The starting design is a nanobody (VHH) modelled against a largely helical face of an acyl carrier protein from Amycolatopsis. All structures and outcomes here are computed predictions, and real binding may differ.

Target sequence: MSTTEEQVRTLLIEKLRVKPDALGADVTLEELSFDSLVLIELSLLLEKRFGIRLAEGELTGEHSIAGVAELVDGKEAAVR

Starting nanobody: EVQLVESGGGLVQAGGSLRLSCVASGITISDNLMAWYRQPPGNERDWVATILGDRAIYADSVKGRFTVSRDNAKNTLYLQMNSLEPEDTATYYCWDFQDEIWGQGTLVTVSS

Predicted starting complex, target first:
Amino acid sequence: MSTTEEQVRTLLIEKLRVKPDALGADVTLEELSFDSLVLIELSLLLEKRFGIRLAEGELTGEHSIAGVAELVDGKEAAVR
Amino acid sequence: EVQLVESGGGLVQAGGSLRLSCVASGITISDNLMAWYRQPPGNERDWVATILGDRAIYADSVKGRFTVSRDNAKNTLYLQMNSLEPEDTATYYCWDFQDEIWGQGTLVTVSS
Repeated sequence: MSTTEEQVRTLLIEKLRVKPDALGADVTLEELSFDSLVLIELSLLLEKRFGIRLAEGELTGEHSIAGVAELVDGKEAAVR
Repeated sequence: EVQLVESGGGLVQAGGSLRLSCVASGITISDNLMAWYRQPPGNERDWVATILGDRAIYADSVKGRFTVSRDNAKNTLYLQMNSLEPEDTATYYCWDFQDEIWGQGTLVTVSS
């Protein structure tokens, strides 16, 4: 598990109050019952935590937690 | 103790403007994920906008008409509402996601 993925899991637990039991290896955001509002909240939290910018629609319910981490890593590499 | 106090509501004619204020204490608004919601009479609470730091995201129904801003020196969140429509009539609330606290709300009535 990458450092970015660990940080994303921590954000979900601490800021969005997701139960650790729900955060399986392959779980998607829609399987966590994230609707469009929660996706907006997560996008803003990711932007602040990682110093990145996410366009509308880039973060979707189809992302797994690892997929979110890959998105963040790609954005961080682009800003460096 | 965290407190949120909304103000600035009132009666306004369609096409008019209002600016709402949300004064926060016990938190620093620029550090917390915050939102504006509204509850039309007899209806469920609807999301209006969410802000963290300098980044704000708006519901489609208000995009281009409403703007969230803040004054960090006064620890106050603002909602500038332009081109108001009767459908904007609601009690407006600010919300702090981290502490899960609402303000008491401020009523906005838009007459046609």

Numbering runs sequentially along each chain and follows no antibody scheme. At the centre of the interface, the binder's L33 in CDR1 and T50, L52 and I57 in CDR2 gather around target L44, while framework W47 covers target L37 and I40. Charged pairs lie around this nonpolar patch: binder R55 with target E47, binder K63 with target E56, and binder E100 with target R17. In CDR3, F97 rests on target E41, and Q98 hydrogen bonds to target K15 and R17.

Each candidate makes one swap in the incumbent, the best binder so far.

Q: What does F to Y at position 97, in CDR3, do?

A: It is predicted to weaken binding. F97 lies against target E41, whereas the tyrosine candidate cannot be placed reliably on the target. The only addition is a hydroxyl, which may be hard to accommodate here.

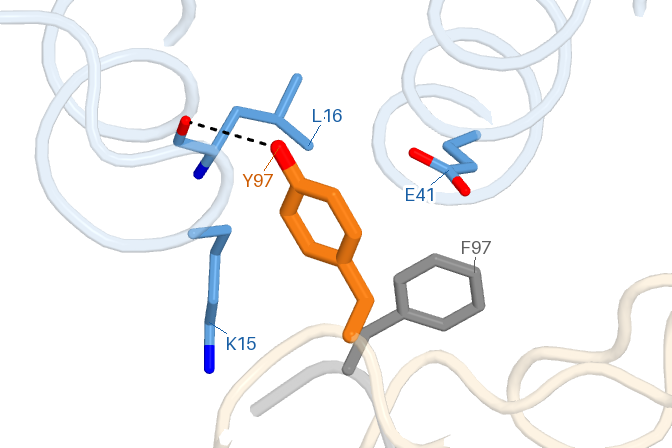
F to Y at position 97, with the old side chain in gray, the new one in orange, and target K15, L16 and E41 in blue. The close-ups each come from a single predicted structure, whose polar contacts are dashed; only those that persist from model to model count as bonds in the text.

Q: How does I to V at position 57, in CDR2, fare?

A: The swap is predicted to strengthen binding, and this candidate becomes the incumbent. Valine touches target I40 and L44 just as isoleucine does. The contacts do not explain the gain, though a side chain one carbon smaller may fit more easily.

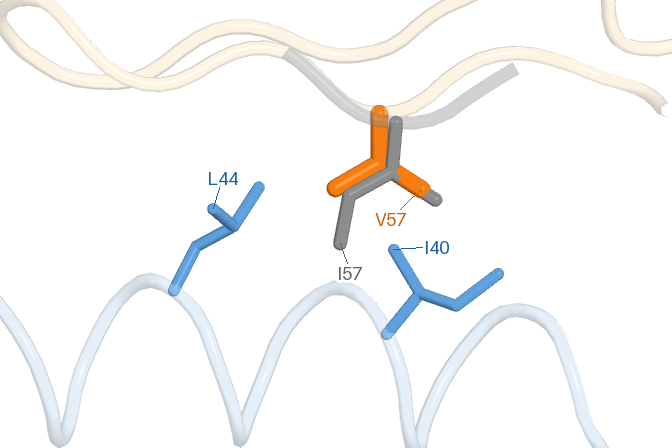
I to V at position 57, beside target I40 and L44.

Q: What follows from R to K at position 55, in CDR2?

A: The predicted effect is strongly negative. R55 forms a salt bridge with target E47 and leans on target R53 despite their like charges. Lysine yields no dependable pose, suggesting that positive charge alone cannot replace arginine's reach and flat guanidinium group.

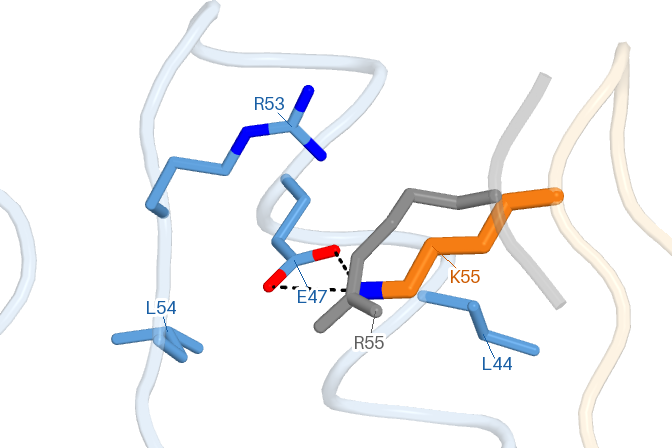
R to K at position 55, with target L44, E47, R53 and L54.

Q: How does V to L at position 57 compare with the incumbent?

A: It is far inferior by the score, so valine stays. V57 sits against target I40 and L44, but with leucine the binder's placement becomes uncertain. Valine and isoleucine both branch next to the backbone and leucine branches farther out, so shape probably matters alongside size.

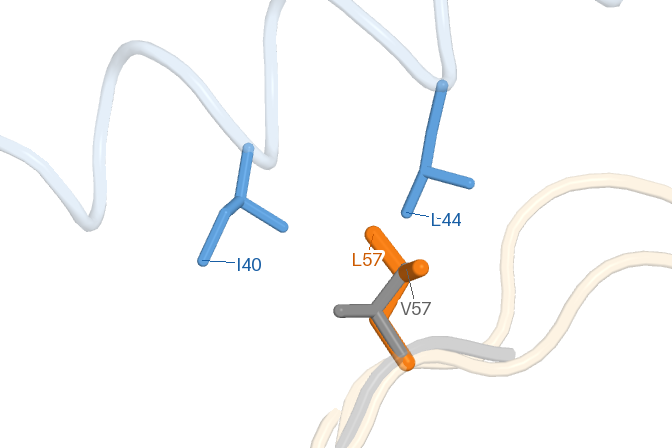
V to L at position 57, laid onto the earlier design's pose near target I40 and L44.

Q: What happens with L to Y at position 52, in CDR2?

A: Binding is predicted to weaken. Tyrosine keeps leucine's contacts with target L44, L45 and K48, so no lost partner accounts for the result. A flat ring may match this surface less well than a branched aliphatic chain.

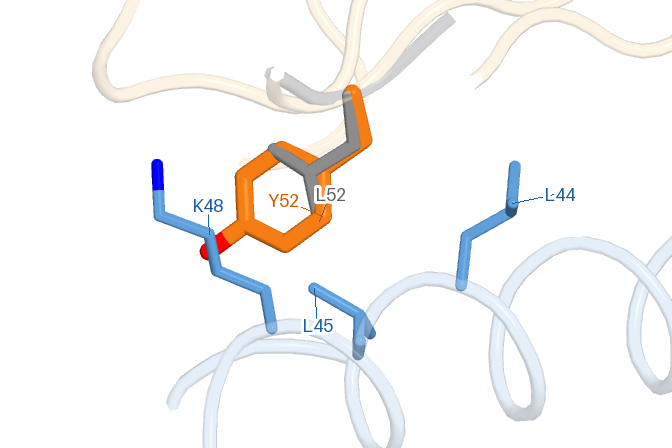
L to Y at position 52, with target L44, L45 and K48.

Q: What is the effect of L to S at position 33, in CDR1?

A: The swap is predicted to be damaging. L33 nestles against target E41, L44 and L45, and serine trades that packing for a hydrogen bond to E41. The new bond apparently does not repay the lost nonpolar coverage.

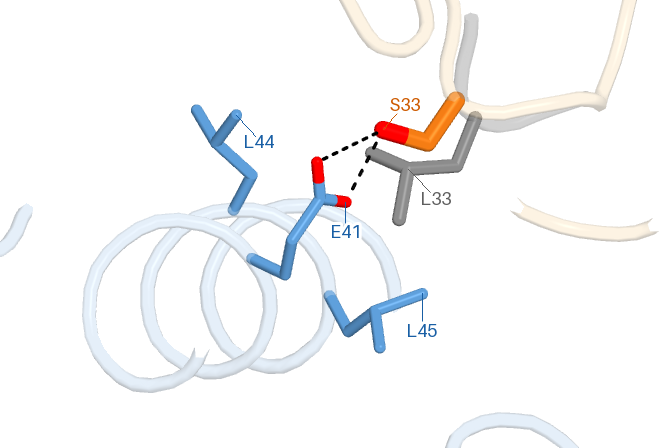
L to S at position 33, near target E41, L44 and L45.

Q: How does L to F at position 52 turn out?

A: It is predicted to weaken binding greatly. Leucine's packing against target L44, L45 and K48 gives way to a complex with no trustworthy arrangement. Ring shape may again be the difficulty, although the contacts do not show why phenylalanine fares worse than tyrosine.

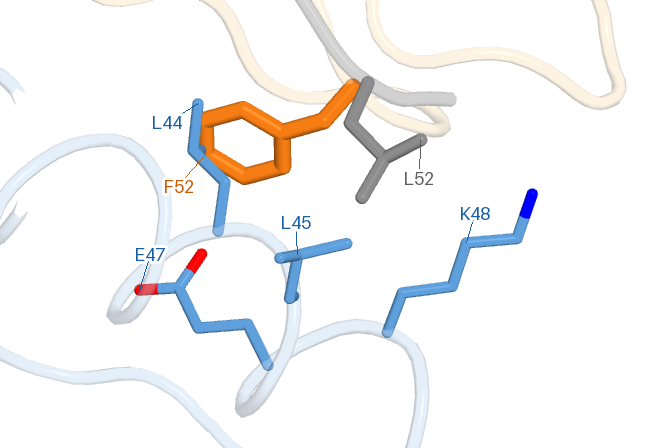
L to F at position 52, laid onto the earlier design's pose with target L44, L45, E47 and K48.

Q: What comes of E to N at position 100, in CDR3?

A: The predicted effect is positive, and N100 is carried forward. Glutamate lies against target R17 and forms a salt bridge with it, while neutral asparagine only grazes it. Losing contact does not explain a gain, but exposed salt bridges often contribute little, because both charges are already well served by water.

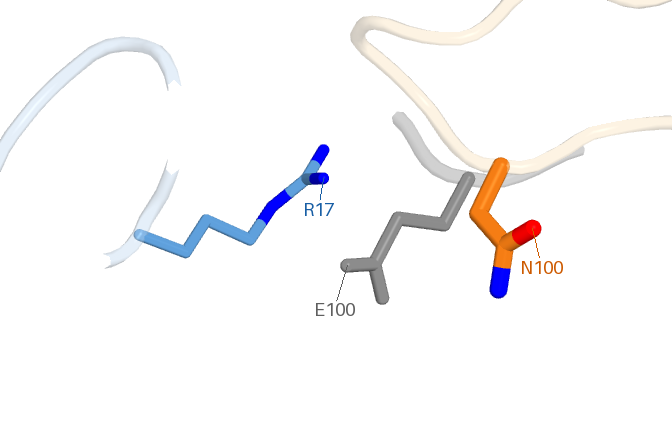
E to N at position 100, beside target R17.

Q: How does Q to D at position 98, in CDR3, fare?

A: It is predicted to be advantageous and joins V57 and N100 in the incumbent. Q98 hydrogen bonds to the backbone of target K15 and, through its own backbone, to target R17. Aspartate instead forms a salt bridge with K15. Elsewhere, binder F97 gains contact with target K15, and the backbone of binder D31 gains a hydrogen bond to target K48. The benefit may come from both the charge pair and these adjustments.

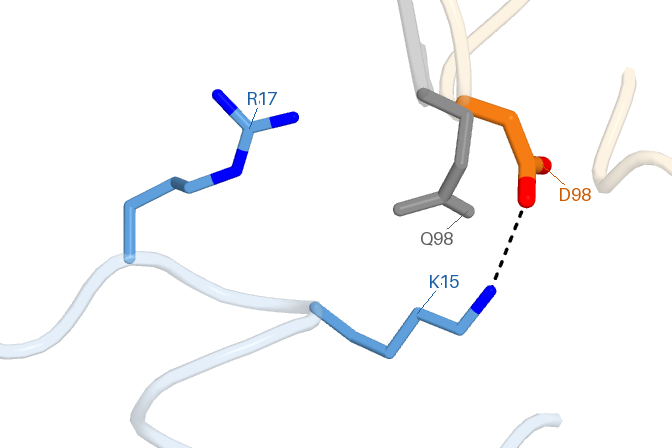
Q to D at position 98, with target K15 and R17.

Q: What does L to F at position 52 do in this updated incumbent?

A: The predicted effect is again strongly negative. Leucine still meets target L44, L45 and K48, and phenylalanine still leaves the docking unresolved. The difficulty seems independent of the CDR3 swaps.

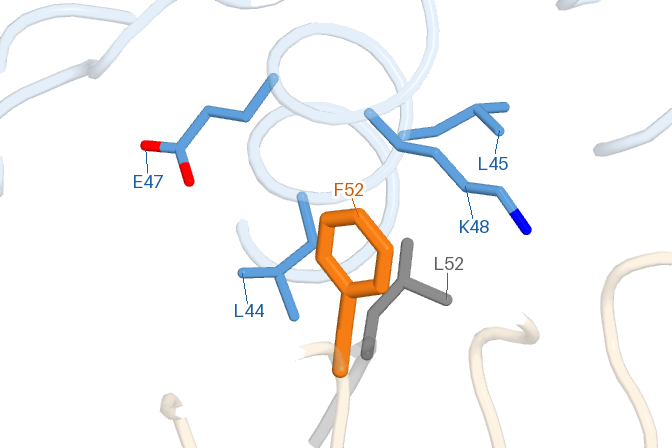
L to F at position 52, among target L44, L45, E47 and K48.

Q: What about L to I at position 33?

A: This candidate is far inferior by the score. Isoleucine retains target L44 and L45 but loses E41. Binder L52 also parts from target L45, binder V57 parts from target L44, and binder D98 switches its salt bridge from target K15 to K48. Moving a single branch appears to shift the wider interface.

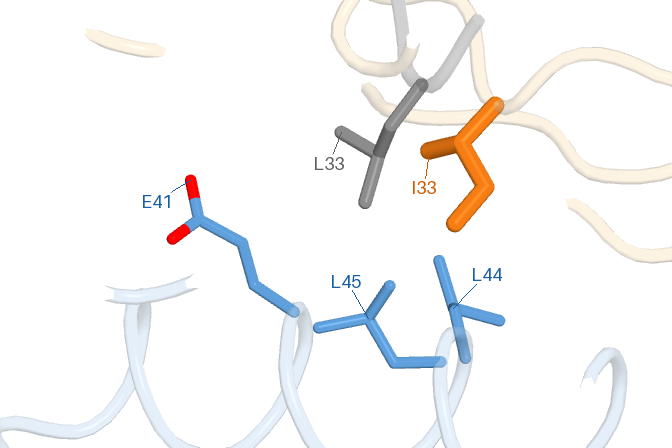
L to I at position 33, with target E41, L44 and L45.

Q: What results from F to L at position 97?

A: The swap is predicted to weaken binding. By now F97 spans target K15, L16, E41 and L45, whereas leucine reaches only E41. Taken with the tyrosine result, this suggests a site suited to a broad ring without a polar tip.

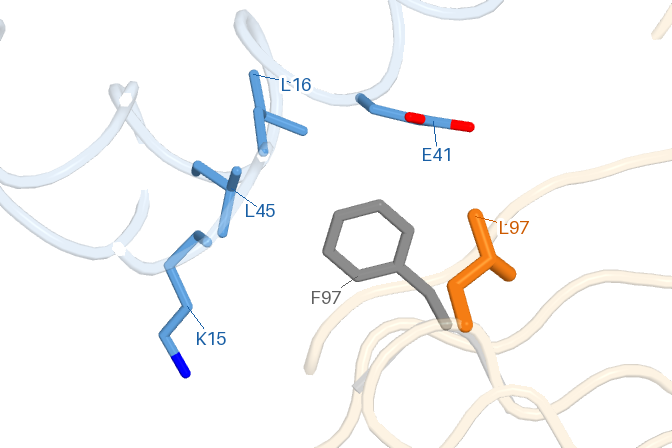
F to L at position 97, near target K15, L16, E41 and L45.

Q: How does T to R at position 50, in CDR2, compare?

A: It is predicted to be highly damaging. The compact threonine touches target L44, and with arginine no convincing complex emerges. A long, charged side chain probably lacks room beside the nonpolar centre.

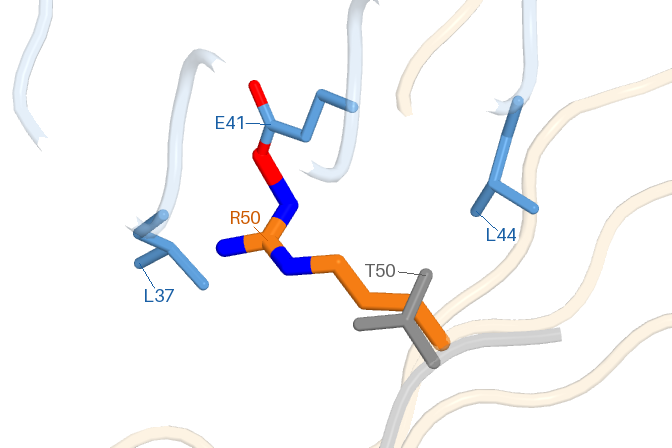
T to R at position 50, with target L37, E41 and L44.

Q: What does A to R at position 56, in CDR2, do?

A: It is predicted to be tolerated, with no clear gain, so alanine stays. Neither residue makes a lasting contact with the target, which likely explains why the added bulk and charge matter so little.

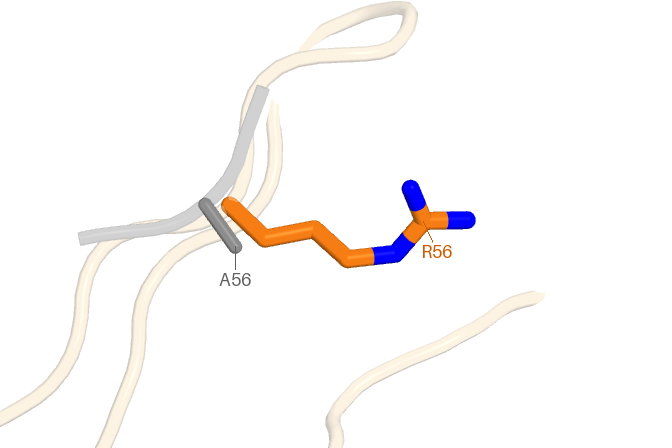
A to R at position 56, with no target residue close enough to draw.

Q: What happens with R to Y at position 55?

A: Binding is predicted to weaken sharply. In the incumbent, R55 rests on target L44, pairs with target E47 and hydrogen bonds to the backbone of target L54. Tyrosine exchanges these for packing and a hydrogen bond with target R53. Removing the like charge near R53 seems poor compensation for what arginine provides.

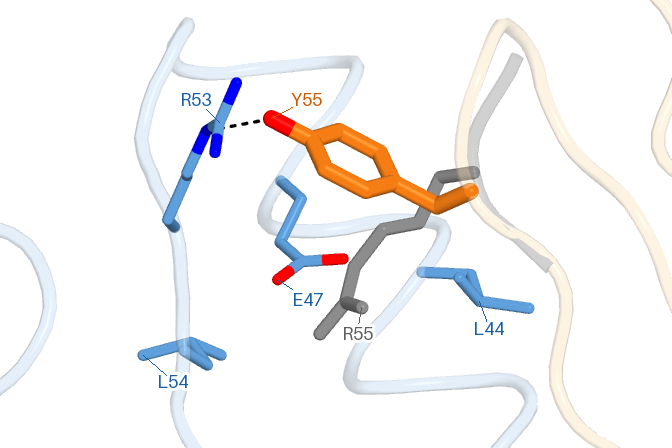
R to Y at position 55, beside target L44, E47, R53 and L54.

Q: And R to G at position 55?

A: This swap is predicted to be severely damaging. Glycine has no side chain to reach target L44, E47 or L54, and the binder finds no well-defined placement. Together, the lysine, tyrosine and glycine results point to a need for arginine's combination of length, charge and hydrogen bonding.

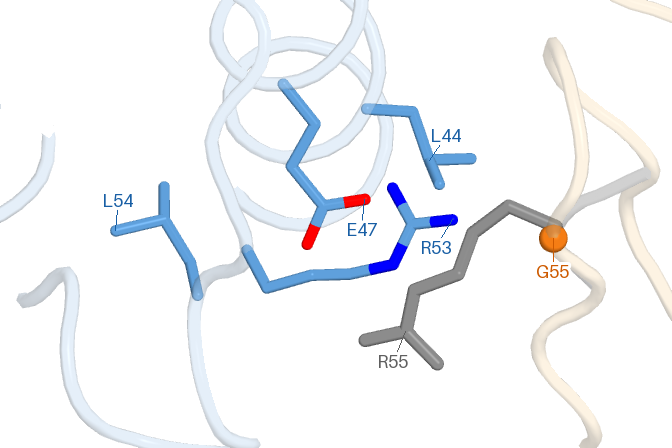
R to G at position 55, laid onto the earlier design's pose with target L44, E47, R53 and L54.

Q: How does L to H at position 52 fare?

A: By the score, it is far inferior. Histidine keeps contact with target L44, L45 and K48 and even adds a hydrogen bond to the backbone of L44, so the contacts leave the loss unexplained. Every ring tried here trails leucine, which suggests a preference for its aliphatic shape.

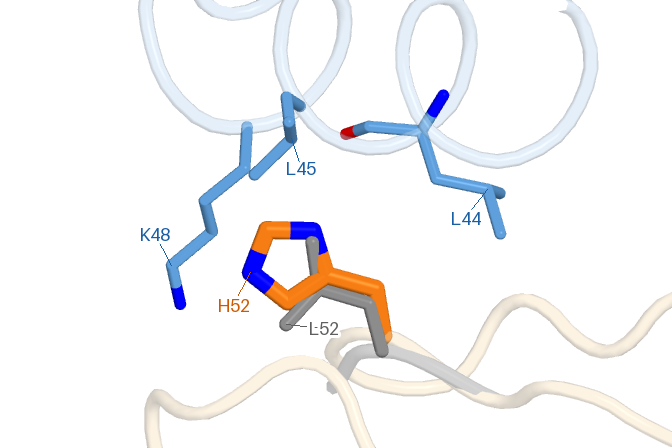
L to H at position 52, near target L44, L45 and K48.

Q: What is the effect of L to Y at position 33?

A: The predicted effect is strongly negative. Leucine fits against target E41, L44 and L45, while tyrosine gives no reliable pose, perhaps through crowding. With serine and isoleucine also inferior, this position appears sensitive to both size and shape.

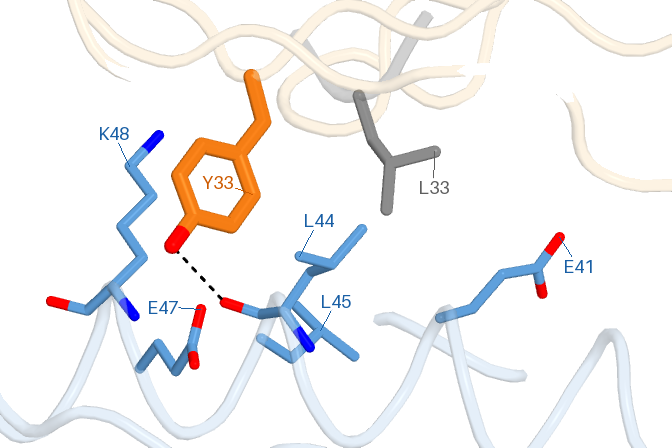
L to Y at position 33, with target E41, L44, L45, E47 and K48.

Q: What follows from D to G at position 31, in CDR1?

A: The predicted effect is neutral, and the incumbent keeps D31. The hydrogen bond to target K48 comes from the binder's backbone and survives with glycine, so the side chain seems dispensable.

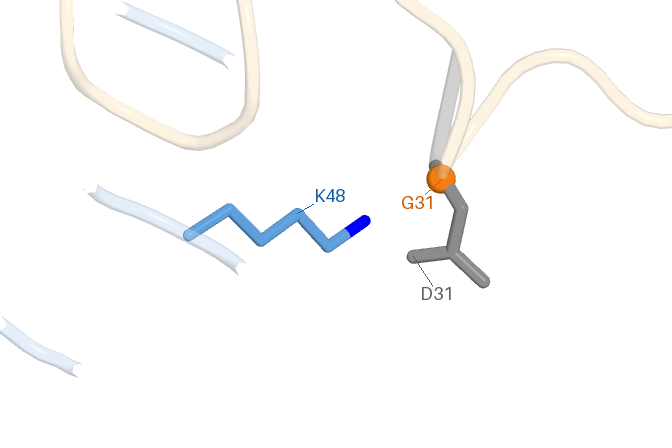
D to G at position 31, beside target K48.

The best design combines I to V at position 57, Q to D at position 98 and E to N at position 100. It is far superior to the start by the score, and its interface is predicted with confidence.

Final nanobody: EVQLVESGGGLVQAGGSLRLSCVASGITISDNLMAWYRQPPGNERDWVATILGDRAVYADSVKGRFTVSRDNAKNTLYLQMNSLEPEDTATYYCWDFDDNIWGQGTLVTVSS

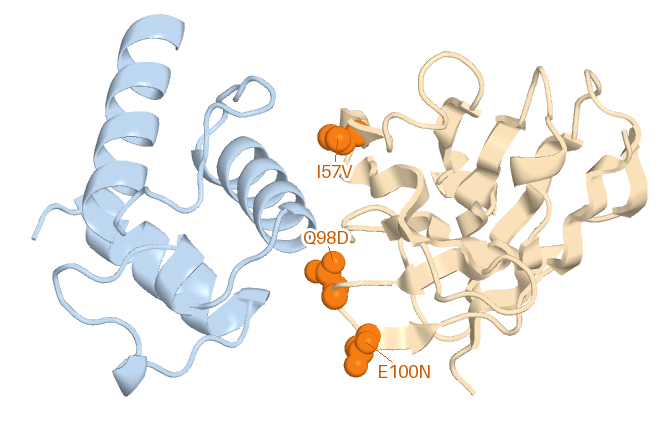
The whole final complex, with the target in pale blue, the binder in pale orange and the side chains that differ from the start as orange spheres.

The predictions favor a binder that covers target I40, L44 and L45 with closely fitted side chains: leucine at binder positions 33 and 52, valine at 57 and a compact residue such as threonine at 50. Phenylalanine at 97 extends that cover toward target K15 and L16. Around this centre, they favor arginine at 55, reaching target E47 and the backbone of L54, and aspartate at 98, pairing with target K15. Neutral asparagine is preferred to glutamate at 100, even at the cost of a salt bridge. The binder's framework W47 and K63 also make contact but are untested, while positions 31 and 56 accept the swaps tried.

The predictions argue against rings at 52, a long charged side chain at 50, and tyrosine or leucine at 97, as well as against replacing the binder's L33 or R55. Even conservative swaps deserve caution on this surface, since isoleucine at 33, lysine at 55 and leucine at 57 each keep the general chemistry yet are predicted to weaken binding greatly.